A nanobody against small ribosomal subunit protein uS19

The starting design is a 123-residue nanobody that rests against helices and neighbouring loops of small ribosomal subunit protein uS19, using all three CDR loops and part of its framework.

Target sequence: MSRSVKKPPFCAPHVLRLANRVIASNRTSVVINIHSRSSVILNKFVGLTFGVYNGKTYVPVKVTDNIVGRKFGEFSPTRRFLGHAGDKKVSRKG

Starting design: QVQLQESGGGLVQAGGSLRLSCTTSGRTSGILFISWFRQAPGEEREFVGAIDWEDGDTYYADSVKGRFTISRDNAKNTFYLQMNSLKTEDTAVYYCAARALLLGLRGKNAFYWGQGTQVTVSS

The predicted pose of the binder on its target:
């Protein structure tokens, strides 16, 4: 039989287990701190809040329907968004 | 909609064992977990444990870990809470509950409760 190529979204086992415990116990107000930036935000996570580590702090991410399917790391930047505003000037002017 | 009915409650001496049952009926599509909660008089309802509907993984509150076991009858829509080494502080009304995703409403879910069954642990 041909192997199914349907790919379930990746979610780190420890993230899934922590989230499942919160869901099963109906403690939806708890902030779930995680380090897995590459885990996909699952439909069953809607209504939960995750603290997503960025190397320095846990950035709160409230899961809404419109972010399901994206990865947690997209919402917890690892550095300032502007990036070194002077870098463009330095690299052009030296 | 899912319907839940608990049974098996009763009076038992401390140190004894008791097995509760939760029978699910009606619409079971979308169920994520079957959970057990308990409530002593004057107390808030307390999580006891849960079983994942799909893969059978179990979760337990620290106060019951090692003493209580949740299982499922593969041939039936029945879930069991086996309670061993019972203590007087385990006295409560025990509730079976289901967490379910609502069909056709992405990101929506509901929490359904049974009627409860009394467990009394005498010293």
């Amino acid at each position: 039989m041909s192997r199914s190529v349907k790919k379930p979204p990746f979610c780190a086992p420890h993230v899934l287990r922590l989230a499942n415990r919160v869901i099963a116990s109906n403690r939806t107000s708890v902030v779930i701190n995680i380090h897995s930036r590459s885990s996909v935000i699952l439909n069953k996570f809607v209504g939960l809040t995750f603290g997503v580590y960025n190397g320095k702090t846990y950035v709160p991410v409230k899961v809404t329907d419109n972010i399901v399917g994206r990865k947690f790391g997209e919402f917890s930047p690892t550095r300032r968004f502007l990036g070194h505003a002077g870098d463009k000037k330095v690299s052009r002017k030296g | 909609q899912v319907q839940l009915q608990e049974s098996g409650g009763g009076l038992v001496q401390a140190g004894g064992s008791l097995r509760l049952s939760c029978t699910t009926s009606g619409r079971t599509s979308g169920i994520l977990f079957i959970s057990w909660f308990r409530q002593a008089p004057g107390e808030e309802r307390e999580f006891v444990g849960a079983i994942d509907w799909e893969d059978g993984d179990t979760y337990y509150a620290d106060s019951v870990k090692g003493r209580f076991t949740i299982s499922r009858d593969n041939a039936k829509n029945t879930f069991y809470l086996q309670m061993n080494s019972l203590k007087t502080e385990d006295t409560a009304v025990y509730y079976c509950a289901a967490r379910a995703l609502l069909l056709g409403l992405r990101g929506k879910n509901a929490f359904y409760w049974g009627q409860g069954t009394q467990v009394t642990v005498s010293s």

Every structure, gain, loss and tie described here is computed, not measured. Numbering runs sequentially along each chain rather than following an antibody scheme.

The binder's Phe33, in CDR1, lies against target Asn20, Ile23 and Ala24, while framework residues Phe37 and Phe47 together cover target Ala24 and Ser25. Binder Ser35 and Arg99 hydrogen-bond to the backbone of this stretch, and binder Tyr59 and Tyr60 extend the interface to target Arg17 and Arg21. Elsewhere, binder Leu32, Arg106 and Phe111 meet target Lys44, Asp65 and Asn26, respectively. Each candidate edits the best binder so far, called the current lead.

The first candidate combines Asp52Glu, Arg99Phe and Gly107Ala. Arg99, in CDR3, lies against target Ile23 and hydrogen-bonds to its backbone and to Asn26. Asp52, in CDR2, grazes target Asn20, and Gly107, in CDR3, grazes target Asn43, Val46 and Asp65. The predicted verdict is a greatly impaired binder. No reliable pose emerges. Phenylalanine cannot supply arginine's side-chain hydrogen bonds, but any of the edits could be responsible.

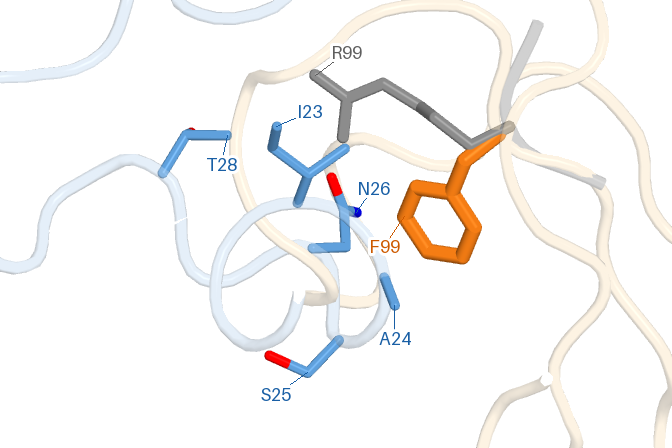
Arg99Phe overlaid on the earlier pose, with the old side chain gray, the new one orange, and target Ile23 through Asn26 and Thr28 blue. These views use one predicted model apiece and draw its polar contacts as dashes; the description keeps to bonds found in a majority of the models.

The next candidate changes the same positions, including the contact with target Ile23, through Asp52Glu, Arg99Asn and Gly107Ser. Predicted binding under these edits is severely impaired. The binder cannot be placed with confidence. Asparagine is polar but may be too short to stand in for arginine.

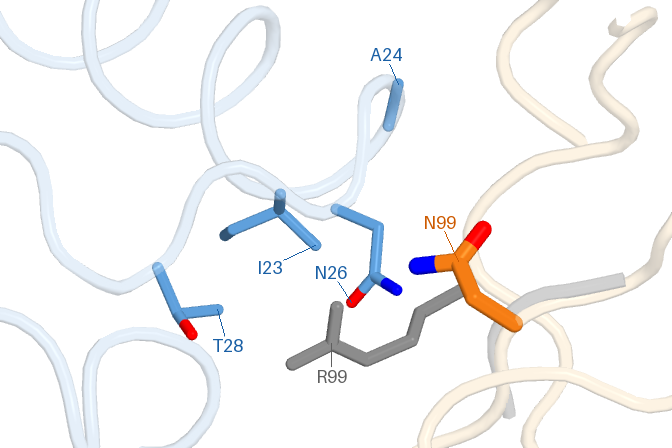
Arg99Asn overlaid on the earlier pose, near target Ile23, Ala24 and Asn26.

Asp52Glu now comes alone, lengthening the side chain that skims target Asn20. For this variant, modelled affinity stays about level. Glu52 forms a salt bridge with target Lys44, whose benefit may be offset by the cost of stripping water from both charges. The starting design remains the current lead.

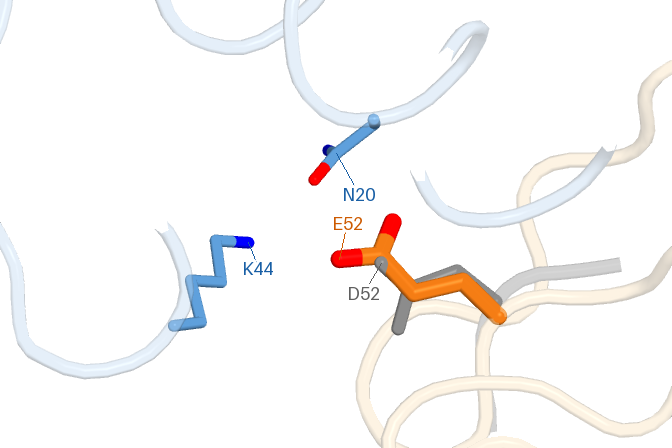
Asp52Glu with target Asn20 and Lys44.

Leu32Phe, Thr58Gly and Arg99Asn alter the contacts with target Lys44 and Ile23, along with CDR2's faint touch on target Arg17. Together they greatly weaken predicted binding. There is no dependable pose to interpret, though every large loss so far involves replacing Arg99.

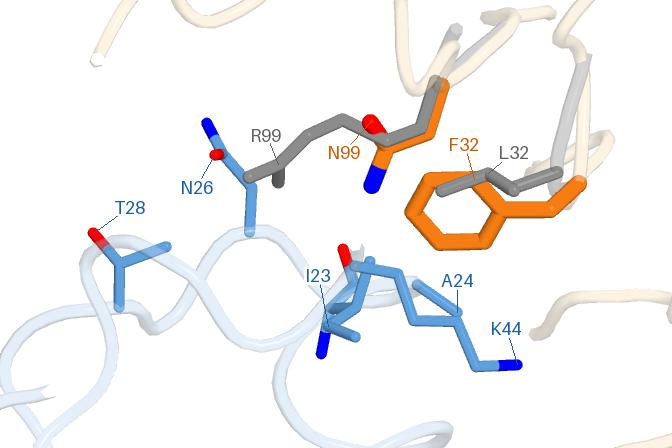
Arg99Asn and Leu32Phe overlaid on the earlier pose, near target Ile23, Asn26 and Lys44.

Asp52Glu, Thr58Pro and Arg99Phe replace residues beside target Asn20, Arg17 and Ile23, respectively. The computed verdict is a much poorer binder. Its placement is uncertain. Losing Arg99 is again a plausible cause, although proline could also strain CDR2.

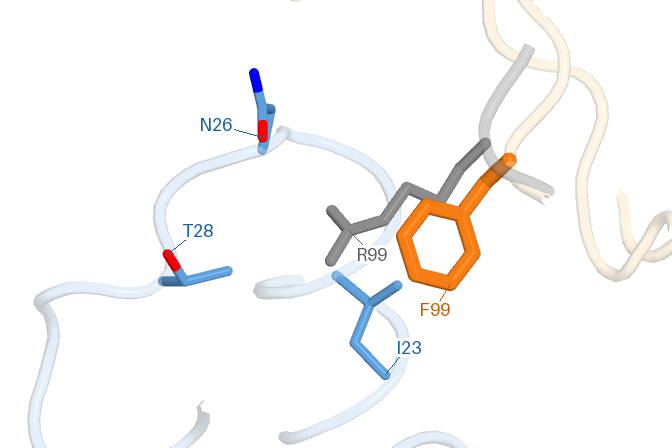
Arg99Phe with target Ile23, Asn26 and Thr28.

Another candidate carries Phe33Thr, Leu101Ser and Gly107Phe. Phe33 covers the target helix at Asn20, Ile23 and Ala24, while the two CDR3 residues only brush target Asn43. Binding is predicted to be heavily impaired. No convincing pose is found. Threonine may leave the helix poorly covered, but its effect is not isolated.

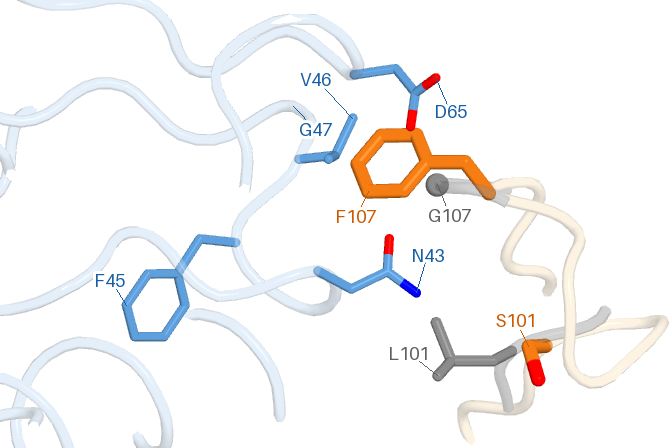
Gly107Phe and Leu101Ser overlaid on the earlier pose, near target Asn43, Val46 and Asp65.

Lys108Arg exchanges one positive side chain for another at a CDR3 position with no steady hold on the target. Predicted affinity rises, and this variant becomes the current lead. Arg108 makes no lasting contact either, so the contacts do not explain the gain.

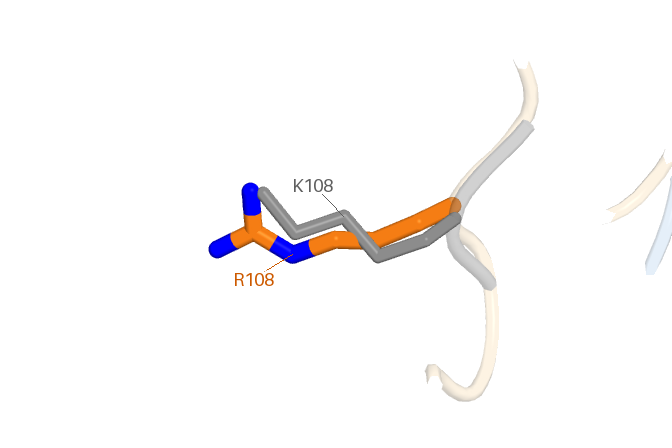
Lys108Arg, with no target residue near enough to draw.

Arg106Gln removes a charge from CDR3, at a residue that in the current lead hydrogen-bonds to the backbone of target Asp65. The edit weakens predicted binding and is dropped. Gln106 has no consistent partner, suggesting that arginine's reach or charge helps beside this acidic residue.

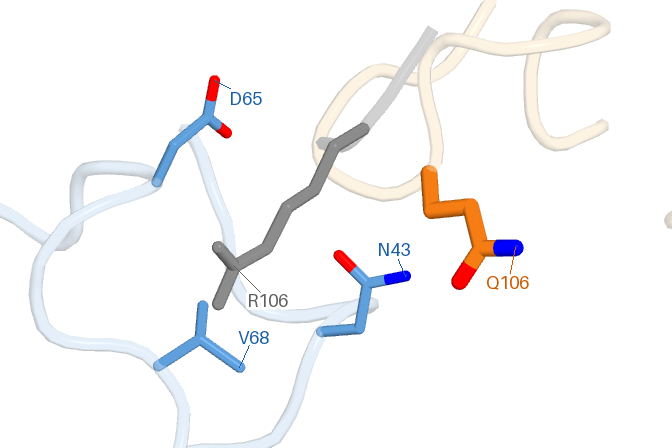
Arg106Gln with target Asn43, Asp65 and Val68.

Leu105Arg adds a charge next door, where leucine has no regular contact with the target. The predicted verdict is a roughly equivalent binder, and the current lead stands. Arginine also finds no stable partner, which probably explains why it matters so little.

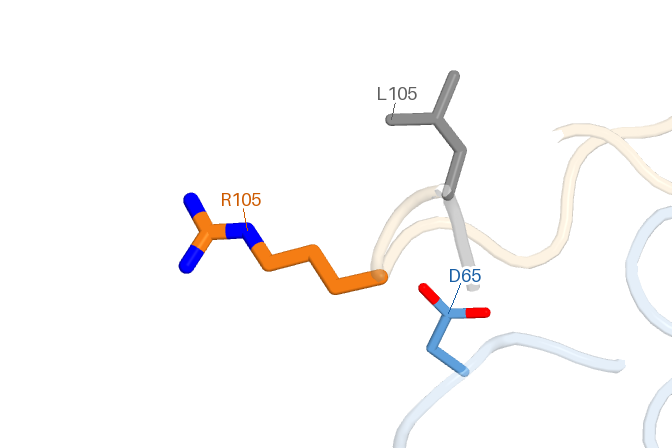
Leu105Arg near target Asp65, with the old binder overlaid on the new pose.

Gly107Leu adds a side chain to a residue whose backbone now hydrogen-bonds to target Asn43. Modelled binding is essentially preserved, and the edit is not kept. Leu107 rests against target Asn43, Val46 and Asp65, and its backbone bonds to Asp65 instead. Binder Asn109 also gains a hydrogen bond to the backbone of target Val46. These contacts may merely compensate for the arrangement they replace.

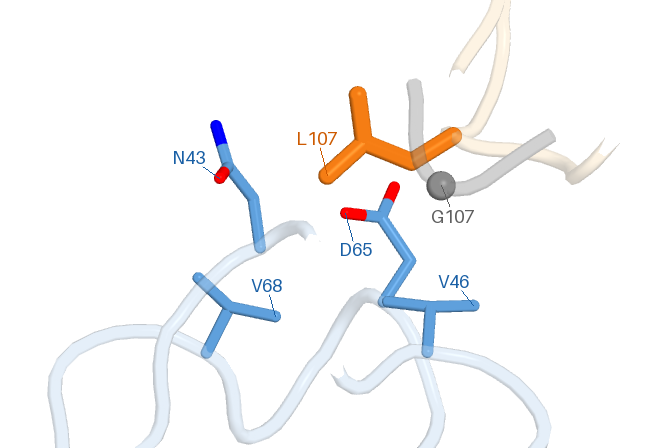
Gly107Leu with target Asn43, Val46, Asp65 and Val68.

Gly107Tyr puts an aromatic ring at the same site beside target Asn43. Computed affinity stays about level, leaving the current lead in place. Tyr107 touches target Asn43, Val46, Asp65 and Val68, and binder Asn109 again bonds to the target backbone at Val46. There appears to be room here, but little reward for filling it.

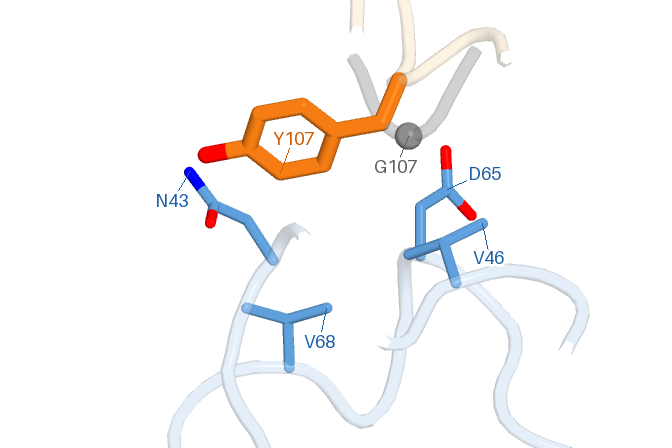
Gly107Tyr with target Asn43, Val46, Asp65 and Val68.

Asp52Glu, Gly107Ser and Asn109Leu come together next. Beforehand, Gly107 bonds to target Asn43, while Asp52 and Asn109 only skim target Asn20 and Val46, respectively. The combination strengthens predicted binding and becomes the current lead, retaining Arg108. Glu52 forms its salt bridge with target Lys44. Ser107 sits against target Val46 and hydrogen-bonds to Asp65 through both backbone and side chain. Leu109 meets target Ile23, and binder Leu101 gains contact with target Lys44. Pairing a hydroxyl with an acid and one hydrophobic side chain with another plausibly helps. Asp52Glu alone was neutral earlier, but no single edit can be credited here.

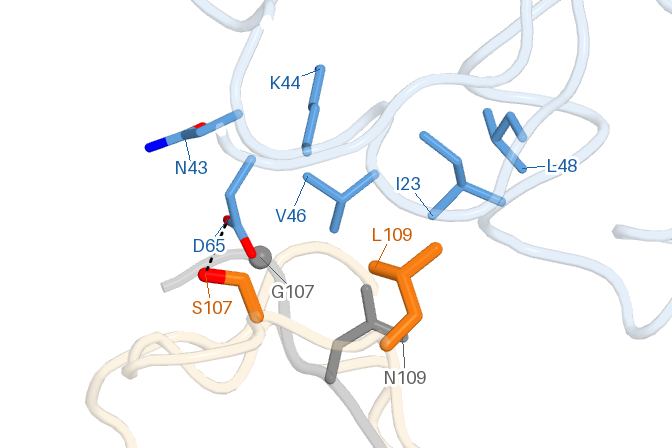
Gly107Ser and Asn109Leu with target Ile23, Lys44, Val46 and Asp65.

Phe33Tyr adds a hydroxyl to the ring lying on target Asn20, Ile23 and Ala24. The predicted verdict is a severely impaired binder. No trustworthy pose remains. Such sensitivity suggests a snug site where the hydroxyl lacks either room or a hydrogen-bond partner.

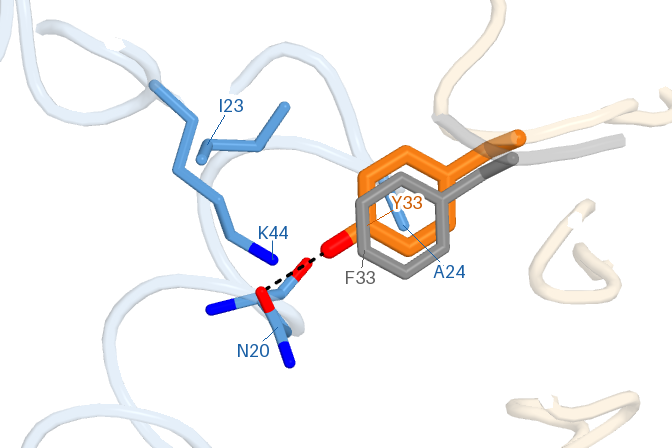
Phe33Tyr with target Asn20, Ile23, Ala24 and Lys44.

Phe111Asn replaces the CDR3 ring resting on target Asn26 with a small amide. Predicted binding is about preserved, and the current lead is unchanged. Asn111 scarcely reaches target Asn26, so that packing probably contributes little.

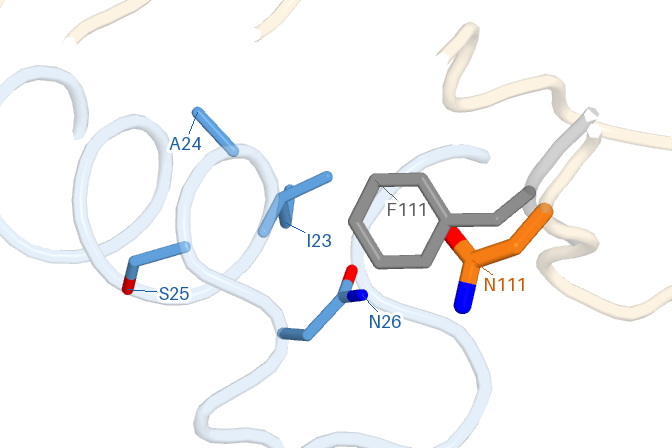
Phe111Asn with target Ile23 through Asn26.

Arg99Phe is now tested alone, replacing the residue that lies on target Ile23 and bonds to its backbone. Modelled affinity falls sharply. The variant has no reliable pose. This edit is enough to cause a large loss, and it suggests that hydrophobic bulk cannot substitute for arginine's hydrogen bonding.

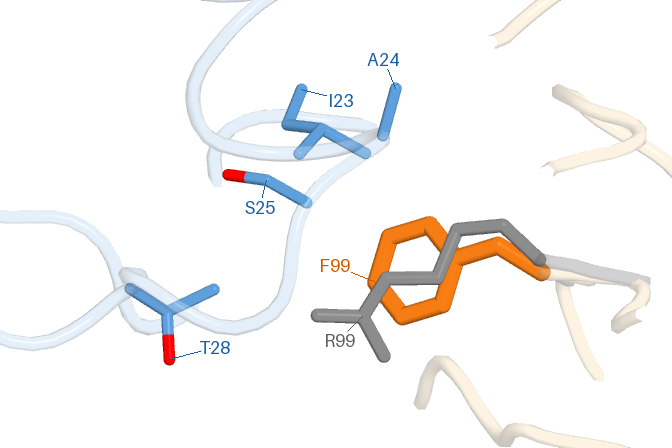
Arg99Phe overlaid on the earlier pose, near target Ile23, Ala24 and Ser25.

Arg99Tyr, Ser107Pro and Leu109Ser change the CDR3 residues touching target Ile23 and the serine bonded to target Asp65. They greatly weaken predicted binding. The pose is unresolved, leaving several possible causes: arginine is gone, proline has neither a hydroxyl nor a backbone NH to donate, and serine offers little of leucine's hydrophobic surface.

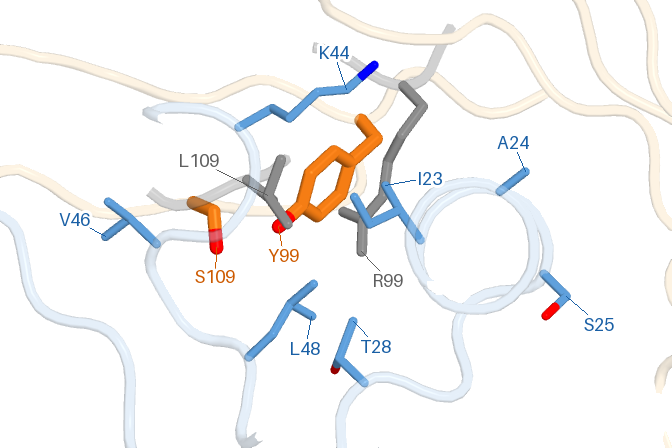
Arg99Tyr and Leu109Ser with target Ile23, Ala24, Val46 and Leu48.

Leu32Phe enlarges the CDR1 residue lying against target Lys44. The computed verdict is a far poorer binder. Phe32 still touches target Lys44, and binder Glu52 gains a hydrogen bond to target Asn20. However, the binder loses Arg99's bond to the target Ile23 backbone, Tyr59's packing on target Arg17 and Leu101's on target Asn43. The larger ring seems to shift the wider interface out of register.

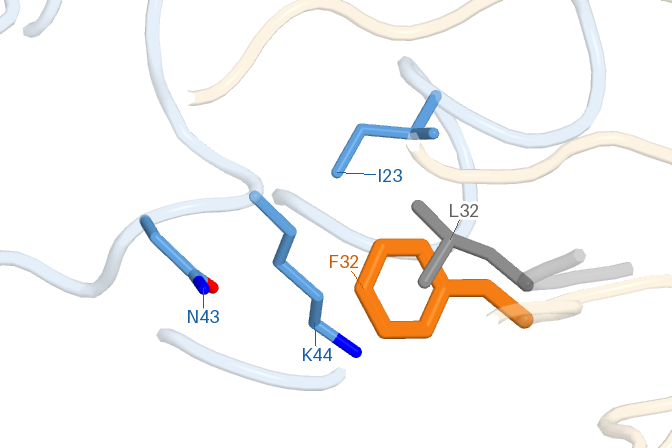
Leu32Phe with target Ile23, Asn43 and Lys44.

Arg99Met puts a long, flexible, uncharged side chain where arginine meets target Ile23 and its backbone. Predicted binding is greatly impaired. No pose can be assigned confidently. Taken with the other replacements, this suggests that the position needs both length and a charged, hydrogen-donating tip.

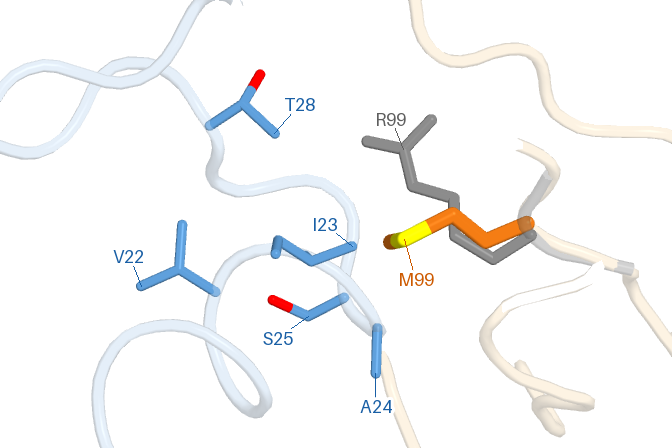
Arg99Met overlaid on the earlier pose, near target Val22 through Ser25 and Thr28.

Ser35Leu, Arg106Ala and Leu109Trp form the next candidate. Ser35 hydrogen-bonds to the backbone of target Ala24, Arg106 by now only grazes target Asp65, and Leu109 rests on target Ile23. Expected affinity falls steeply. No credible pose results. A lost hydrogen bond and crowding by larger side chains are both plausible, but the effects cannot be separated.

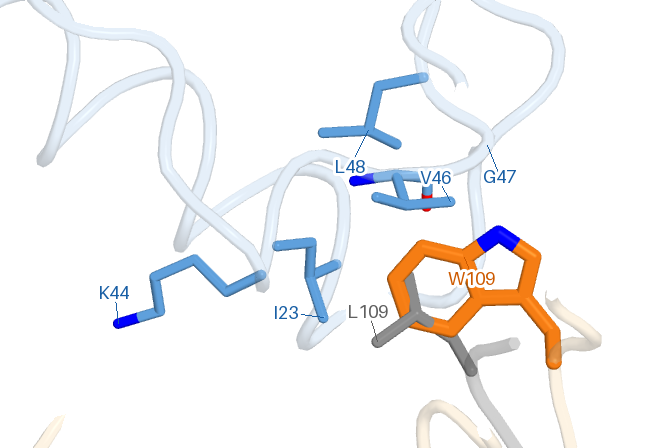
Leu109Trp with target Ile23, Lys44, Val46 and Leu48.

The best design overall carries Asp52Glu, Gly107Ser, Lys108Arg and Asn109Leu. It is predicted to bind far better than the starting design, and its interface is modelled with confidence.

Final design: QVQLQESGGGLVQAGGSLRLSCTTSGRTSGILFISWFRQAPGEEREFVGAIEWEDGDTYYADSVKGRFTISRDNAKNTFYLQMNSLKTEDTAVYYCAARALLLGLRSRLAFYWGQGTQVTVSS

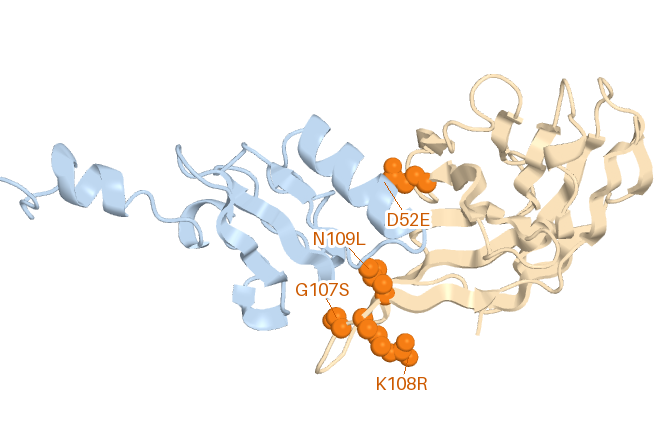
The final complex, with the target pale blue, the binder pale orange and the side chains that differ from the start as orange spheres.

The predictions favor a binder that fits closely around target Asn20 to Ser25. The clearest preferences are phenylalanine at binder position 33 to cover the helix, arginine at 99 to reach the backbone of target Ile23, and leucine rather than phenylalanine at 32 beside target Lys44. A small hydrogen-bonding residue at 35 also looks useful, though it is never tested alone. Binder Phe37, Phe47, Tyr59 and Tyr60 complete this surface but are never varied.

Around that core, the predictions favor, as a set, glutamate at binder position 52 facing target Lys44, serine at 107 bonding to target Asp65, and leucine at 109 against target Ile23. Arginine at 108 helps for no visible reason, and arginine at 106 is preferred to glutamine where tested. Binder positions 105 and 111 tolerate the edits tried, while leucine or tyrosine at 107 adds contacts without a predicted gain. Above all, the predictions argue against replacing the binder's Arg99, adding a hydroxyl to Phe33 or putting a bulky ring in place of Leu32.